# Antibody recognition of S-adenosylmethionine decarboxylase proenzyme

The chemical problem at this site on the Actinomyces S-adenosylmethionine decarboxylase proenzyme is one of mixed character. An exposed tryptophan lies among acidic side chains on one helix, a neighbouring helix presents arginines, and an adjoining loop and strand offer backbone groups. An antibody Fv must cover the nonpolar surface while compensating the polar groups it takes out of water.

Target: MSAVSLCSVSYKISGAEPHALNDLPTVESILLDAAWEAGLTAVSTAHHRFEPQGLSAVIILSESHIAAHTWPESGDGYVTLTSCRTLTPAQIEAVGEMVRRRLRARHVISSGTTL

Starting antibody: VH: EVQLQESGPSLVKPSQTLSLTCSVTGDLDIYYARSWIRKFPGNKLEYMGYIAYAGNTYYHPSLKSRISITRDTSKNQYYLQLNSVTTEDTATYYCASNRLDVWGAGTTVTVSS VL: DIVLTQSPATLSVTPGDSVSLSCRASQSVGRMLHWYQQKSHESPRLLIKYASTRMSGIPSRFSGSGSGTDFTLSINSVETEDFGMYFCQQGLQKSPTFGGGTKLEIK

Backbone model:
Amino acid sequence: MSAVSLCSVSYKISGAEPHALNDLPTVESILLDAAWEAGLTAVSTAHHRFEPQGLSAVIILSESHIAAHTWPESGDGYVTLTSCRTLTPAQIEAVGEMVRRRLRARHVISSGTTL
Amino acid sequence: EVQLQESGPSLVKPSQTLSLTCSVTGDLDIYYARSWIRKFPGNKLEYMGYIAYAGNTYYHPSLKSRISITRDTSKNQYYLQLNSVTTEDTATYYCASNRLDVWGAGTTVTVSS
Amino acid sequence: DIVLTQSPATLSVTPGDSVSLSCRASQSVGRMLHWYQQKSHESPRLLIKYASTRMSGIPSRFSGSGSGTDFTLSINSVETEDFGMYFCQQGLQKSPTFGGGTKLEIK
């Protein structure tokens, strides 16, 4: 083994409910449930609330992270998930659909890379 | 609004397989993982494992050789199998949502000859 | 596994008393510590999530505090319906763990 692999998935969120995008418990639960869906172990969390609104939240995993950044004023946000394990297409889809439903988003699209 | 209900036998003989069903109603968030937890006599709780929406399973290492969690999404049912049970597996078994915020009523299983 | 140690094992009190229940984690869990009540013949009920956030429908006499390794559940003016078992649970690890519980019983 000569190098650490990286799997990175980004989710772009549009048309989401502004109050959900600005609700820290909602955003954190999405990140924690994404970790559970992917079988990743959460070890700590951090966040920042912006004025007048908007959130940055991160779940630190044992070897990586999951983060969210939101813009309630436009109904936009994104989630980034990194892992040293390859995620299956089904896991990527499941996380995307969970994000869409909980934020009541019009669209959530994903793109991933493996390095 | 989500309701979970466990069902299955109340008595299982040692060395047999314990099989339980969790039936879910009112759950509109189909992407919840579903967990199994048991409570031993003496009030000790043990997390057993879960199945994610995509079908991936994750088990407590102490149970990994004996446990199987499966599901039937068309019936909204989740299943626990625990092989080669002993009297030490006597417990009340619960199914729950992934972060353990919604629990079923529990079903007590006695393992006895 | 992260070990959660609850103390005391038993609290004997009279309705109207105020009590504090302790949960100590073997390593930091940040704020990922949750409190459950389990009455006799009932399933566990989530009272407090993330150390201090009270769940909907839980009376205001219940409150939680702490972060890192030391956590407290407080009950102001215990009512007869509050007697039962109380468990803490950490949610940071992929395999959650529970404390051994505190029994709240009538004196």

All structures and binding outcomes here are computational estimates, and none has been measured. Numbering is sequential along each chain. Antibody residues are marked heavy or light, and unmarked residues belong to the target. Each design is made from, and compared with, the best so far, called the template.

1. The first design has isoleucine in place of light Pro96, which rests against Trp36. When this mutation is introduced, the predicted complex is about as tight as before, and the template stays. Isoleucine also touches Trp36, suggesting that either nonpolar side chain serves.

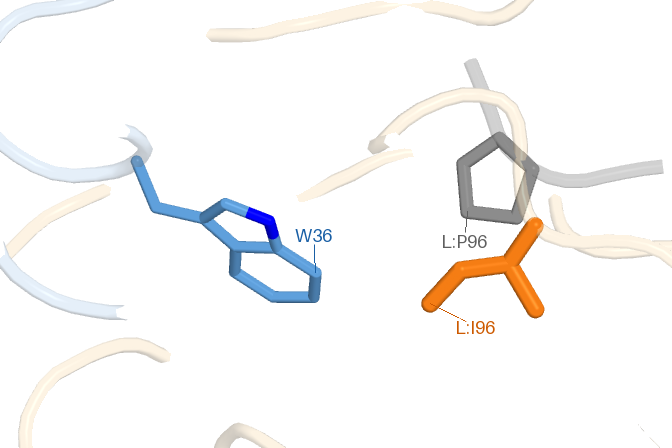
Isoleucine in place of light Pro96 beside Trp36, with the old side chain gray, the new one orange and target residues blue. Each close-up shows one of several predicted models, with close polar atoms joined by dashes; the description keeps to bonds found in a majority of the models.

2. Threonine goes in place of heavy Asn56, which lies against Gln91. The mutation shifts predicted binding favorably, and this design becomes the template. Threonine hydrogen-bonds to both Gln91 and the Glu37 backbone, although heavy Tyr58 gives up its own bond to Gln91. A short polar side chain seems well placed to bridge the two helices.

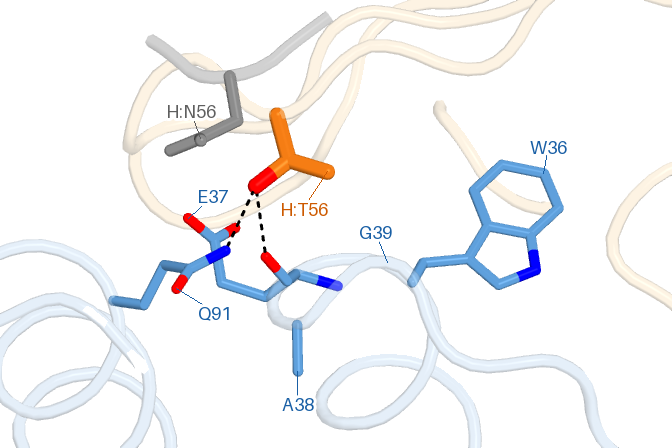
Threonine in place of heavy Asn56, with Glu37 and Gln91.

3. Heavy Ala54 contacts Ala90 and Gln91, and its backbone bonds to Glu37. If lysine is put in its place, the antibody is expected to bind far worse. No reliable binding arrangement emerges, probably because this close-fitting turn cannot house a long, charged side chain.

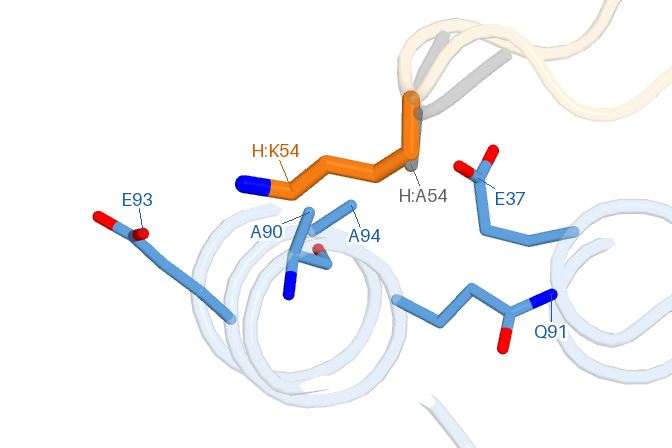
Lysine in place of heavy Ala54, overlaid on the template's pose near Glu37, Ala90 and Gln91.

4. This design has isoleucine in place of heavy Tyr32, which leans on Arg102, and glutamine in place of heavy Arg99, which touches Ser29 and forms a salt bridge with Asp33. Modelling suggests that the antibody roughly retains its affinity, and the template stands. Isoleucine only grazes the target, while glutamine hydrogen-bonds to Asp33. A neutral partner may suffice there, or the mutations may offset each other.

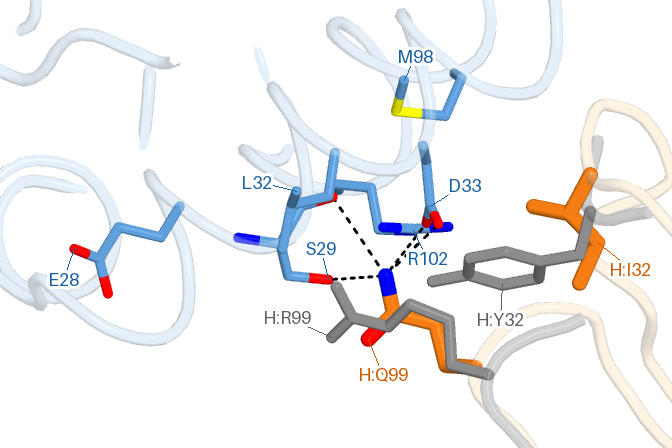
Isoleucine in place of heavy Tyr32 and glutamine in place of heavy Arg99, with Ser29, Asp33 and Arg102.

5. Lysine is tried in place of heavy Thr56, the bridge between Glu37 and Gln91. The predicted verdict is worse binding. Lysine scarcely reaches Gln91 and makes neither of threonine's hydrogen bonds. New bonds from heavy Tyr58 to the target backbone apparently do not compensate.

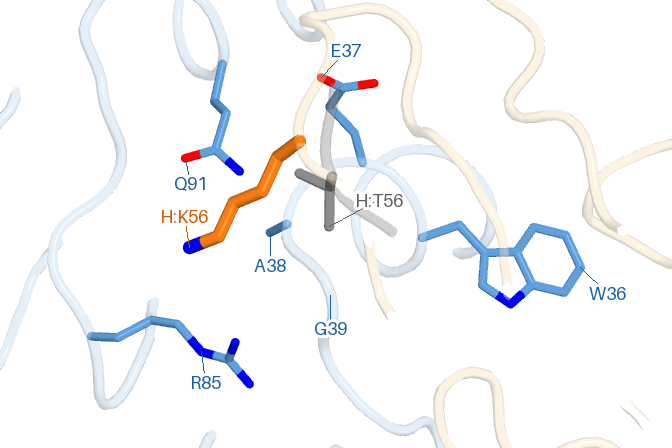
Lysine in place of heavy Thr56, with Glu37, Gly39 and Gln91.

6. Light Arg31 forms a salt bridge with Glu28 in the template. With lysine in its place, the modelled association seems to deteriorate sharply. Lysine keeps the charge but finds no lasting contact, and light Lys94 slips off Leu40 and Thr41. Arginine's reach and broad guanidinium group may matter more than charge alone.

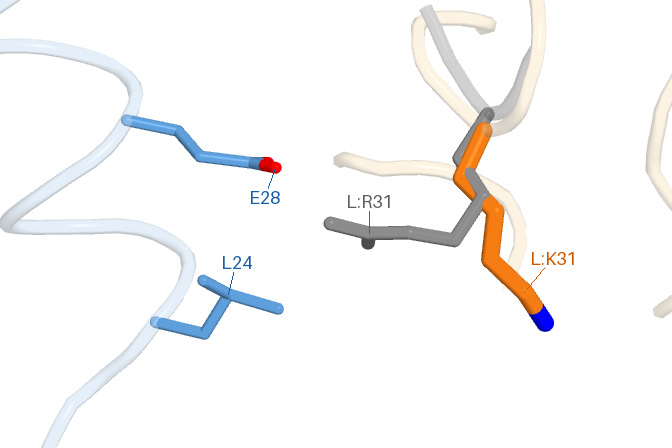
Lysine in place of light Arg31, with Leu24 and Glu28.

7. When glutamate is introduced in place of heavy Tyr32, against Arg102, together with valine in place of light Arg31, the partner of Glu28, the predicted complex is much weaker. Glutamate only brushes Asp33 and Arg102, valine holds no contact, and two contacts with Trp36 disappear. The lost salt bridge and an acid near Asp33 are both plausible causes.

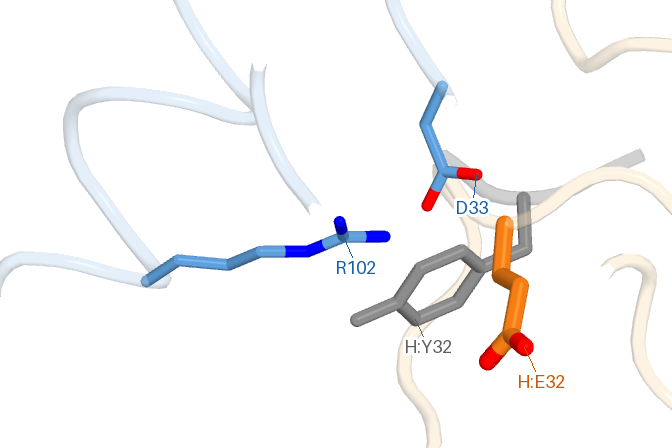
Glutamate in place of heavy Tyr32, with Asp33 and Arg102.

8. Phenylalanine goes in place of heavy Asn98, which hydrogen-bonds to Asp33 and touches Trp36. The mutation shifts predicted binding unfavorably. The ring lies against both residues but cannot supply the hydrogen bond, so it probably covers a carboxylate without repaying the loss of water.

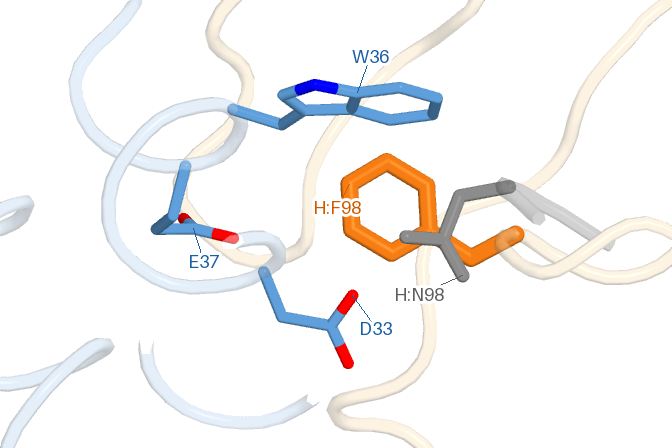
Phenylalanine in place of heavy Asn98, with Asp33 and Trp36.

9. If phenylalanine in place of heavy Asn98, beside Asp33 and Trp36, is combined with alanine in place of light Arg31, which pairs with Glu28, the antibody is expected to bind worse. The ring sits as before, and alanine makes no stable contact. The decline is comparable to that with phenylalanine alone, so losing this arginine is not always drastic, for reasons the contacts leave unclear.

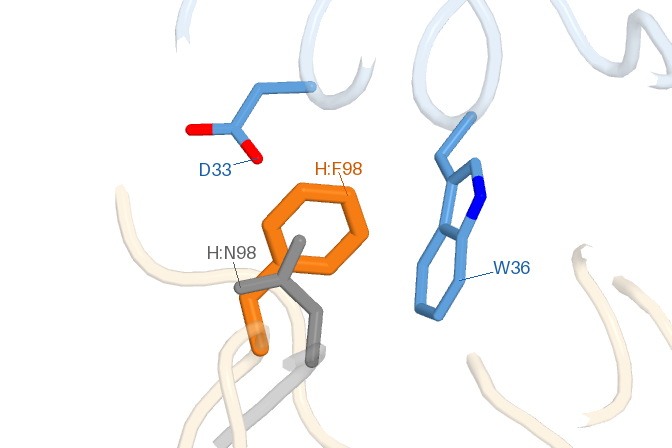
Phenylalanine in place of heavy Asn98, with Asp33 and Trp36.

10. Heavy Ala52 sits against Glu37. With lysine in its place, modelling suggests that the antibody loses much of its affinity. No dependable pose is found. Although the charges are complementary, the space probably admits only a small side chain.

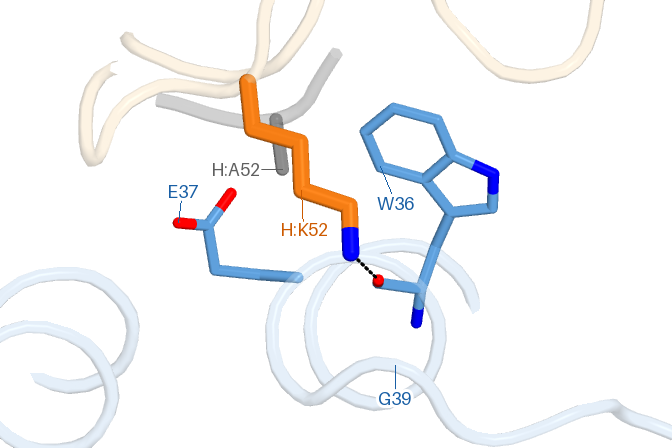
Lysine in place of heavy Ala52, with Trp36, Glu37 and Gly39.

11. Aspartate is tried in place of light Pro96, a contact of Trp36. The prediction is far worse binding. The antibody adopts a different pose, in which aspartate has no persistent partner. A carboxylate seems poorly suited to a position where proline and isoleucine both cover the indole ring.

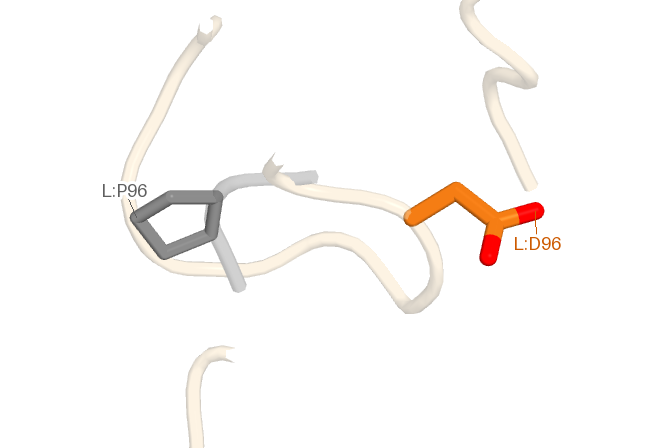
Aspartate in place of light Pro96, with the earlier antibody overlaid on the new pose and no target residue close enough to draw.

12. With serine in place of heavy Tyr32, which rests on Arg102, the modelled association seems to improve, and this design becomes the template. Serine hardly touches Arg102, and no new contact explains the gain. The ring is evidently dispensable, and a small neutral residue may simply fit more easily.

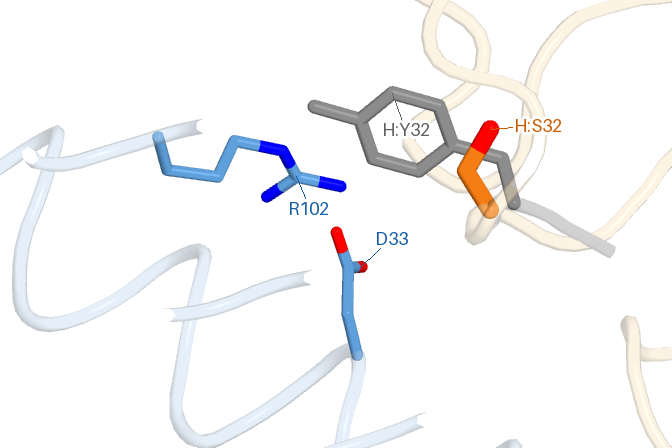
Serine in place of heavy Tyr32, with Asp33 and Arg102.

13. Light Lys94 hydrogen-bonds to the Gly39 backbone, and light Pro96 touches Trp36. When arginine is introduced in place of the lysine and isoleucine in place of the proline, the predicted complex is tighter, and both mutations enter the template. Arginine keeps the bond and also lies against Trp36 and Gly39, while isoleucine maintains contact with Trp36. Isoleucine alone made little difference earlier, which points to arginine or the combination, though arginine is not tested alone.

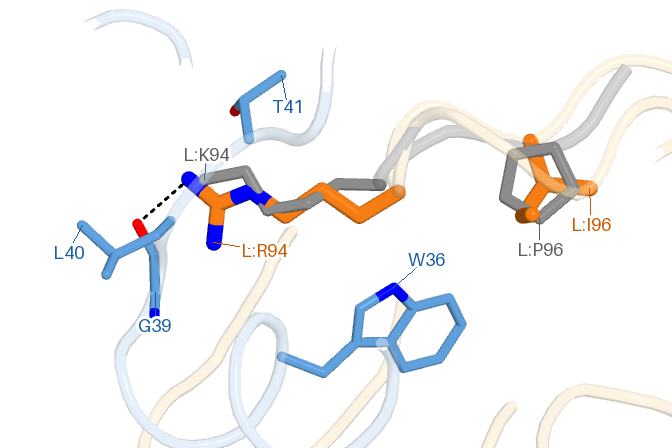
Arginine in place of light Lys94 and isoleucine in place of light Pro96, with Trp36 and Gly39.

14. Lysine in place of heavy Ala52, against Glu37, is now tried in this template. It shifts predicted binding very unfavorably. Again no credible pose results, consistent with a local shortage of room that mutations elsewhere do not relieve.

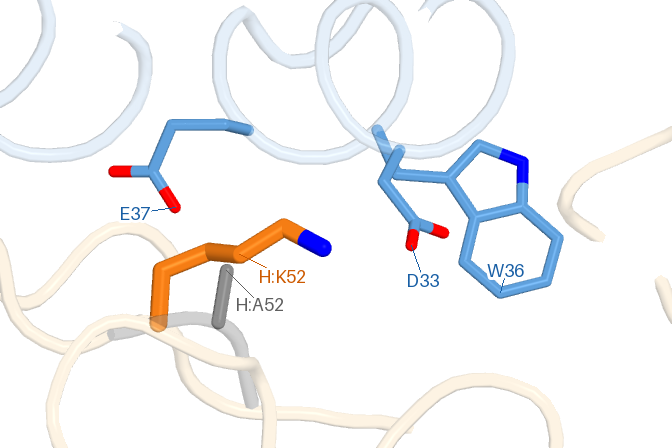
Lysine in place of heavy Ala52, with Asp33, Trp36 and Glu37.

15. Light Tyr50 lies against Pro25. If arginine is put in its place, the antibody is expected to bind far worse. The model settles on no trustworthy arrangement. An aromatic face probably suits the proline ring better than a flexible cation does, despite the nearby Glu28.

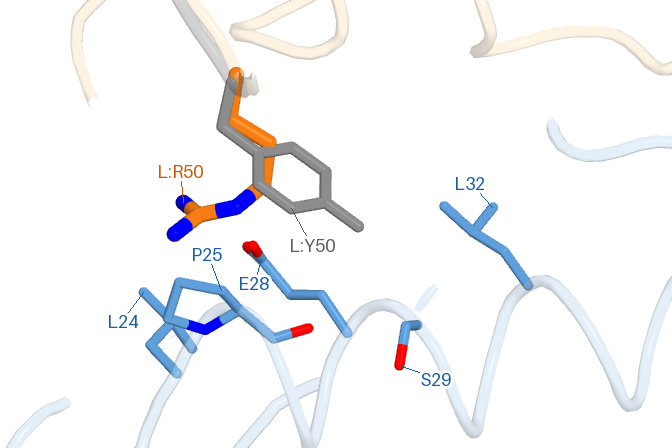
Arginine in place of light Tyr50, overlaid on the template's pose near Pro25, Glu28 and Leu32.

16. Leucine goes in place of light Ile96, which contacts Trp36. Modelling suggests that affinity is about the same, and isoleucine stays. Leucine preserves the contact, so nonpolar character appears to count for more than branching.

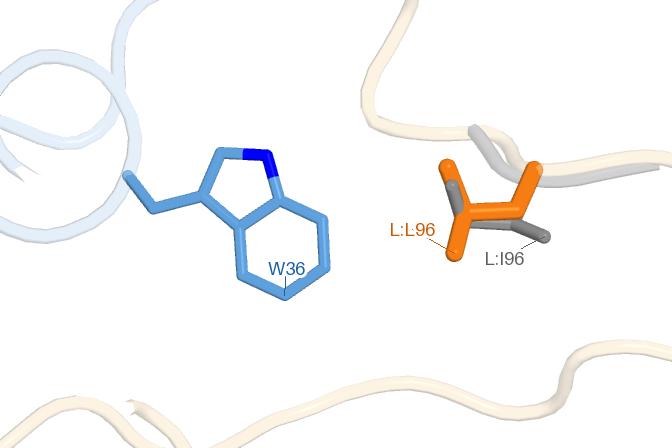
Leucine in place of light Ile96, with Trp36.

17. Tyrosine is tried in place of light Leu92, which lies along Ala42, Val43 and Ser44. The forecast is far worse binding. Tyrosine touches Val43 and bonds to its backbone, but loses the other two contacts, and light Arg94 loses its bond to Gly39. The larger ring probably disturbs the loop's fit along this strand.

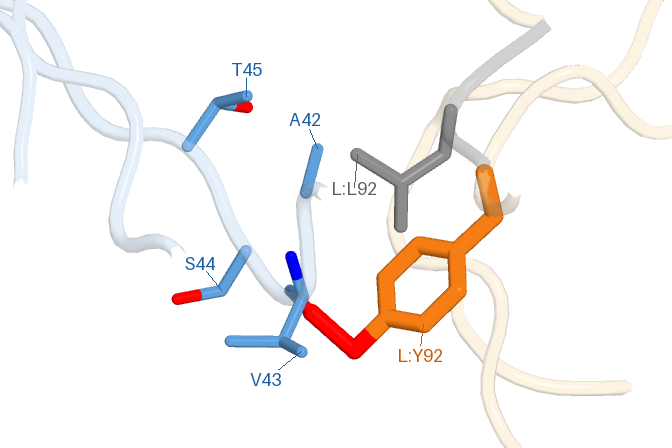
Tyrosine in place of light Leu92, with Ala42, Val43 and Ser44.

18. Heavy Asp29 forms salt bridges with Arg101 and Arg102, while light Arg94 engages Trp36 and Gly39. With tyrosine in place of the aspartate and proline in place of the arginine, the modelled association seems to deteriorate greatly. No convincing pose remains. Tyrosine lacks the charge and proline cannot donate a hydrogen bond, so either or both could be responsible.

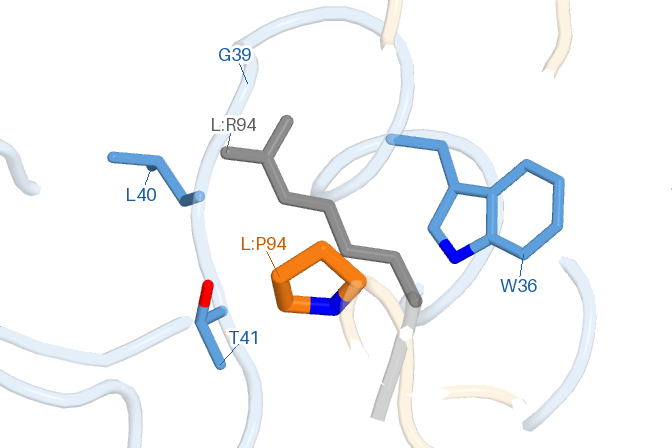
Proline in place of light Arg94, overlaid on the template's pose near Trp36 and Gly39.

The best design overall is design 13, which carries heavy Ser32 and Thr56 with light Arg94 and Ile96. It is predicted to bind far better than the starting antibody, and its interface is modelled with confidence.

Final antibody: VH: EVQLQESGPSLVKPSQTLSLTCSVTGDLDIYSARSWIRKFPGNKLEYMGYIAYAGTTYYHPSLKSRISITRDTSKNQYYLQLNSVTTEDTATYYCASNRLDVWGAGTTVTVSS VL: DIVLTQSPATLSVTPGDSVSLSCRASQSVGRMLHWYQQKSHESPRLLIKYASTRMSGIPSRFSGSGSGTDFTLSINSVETEDFGMYFCQQGLQRSITFGGGTKLEIK

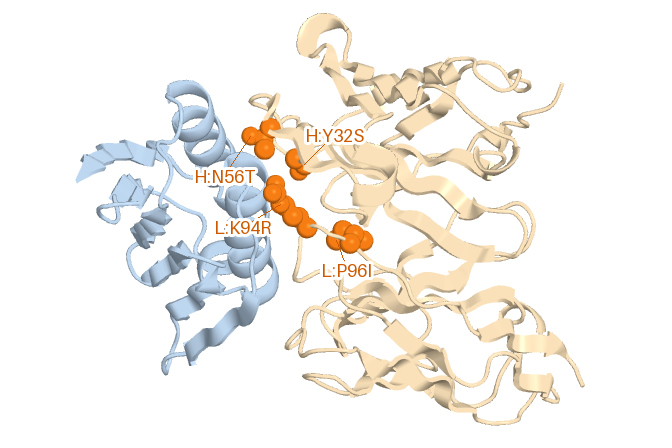
The final complex, with the target pale blue, the antibody pale orange and side chains that differ from the start as orange spheres.

The predictions favor an interface centred on Trp36, surrounded by heavy Tyr50 and Arg99, arginine at light 94 and a nonpolar residue at light 96. Around Glu37 and Gln91 they favor small residues: alanine at heavy 52 and 54, and a hydrogen-bonding threonine at heavy 56. Charges are matched by light Arg31 at Glu28, heavy Arg99 at Asp33 (where glutamine may serve) and heavy Asp29 at Arg101 and Arg102. Heavy Tyr31 covers the helix around Met98, light Tyr50 covers Pro25, and light Leu92 follows the strand at Val43. Heavy 32 does best with a small neutral side chain.

The same predictions advise against lysine at heavy 52, 54 or 56 or at light 31, a carboxylate at light 96, arginine at light 50, and aromatic rings at heavy 98 or light 92. On this acidic face, a positive charge appears useful only where its shape also fits.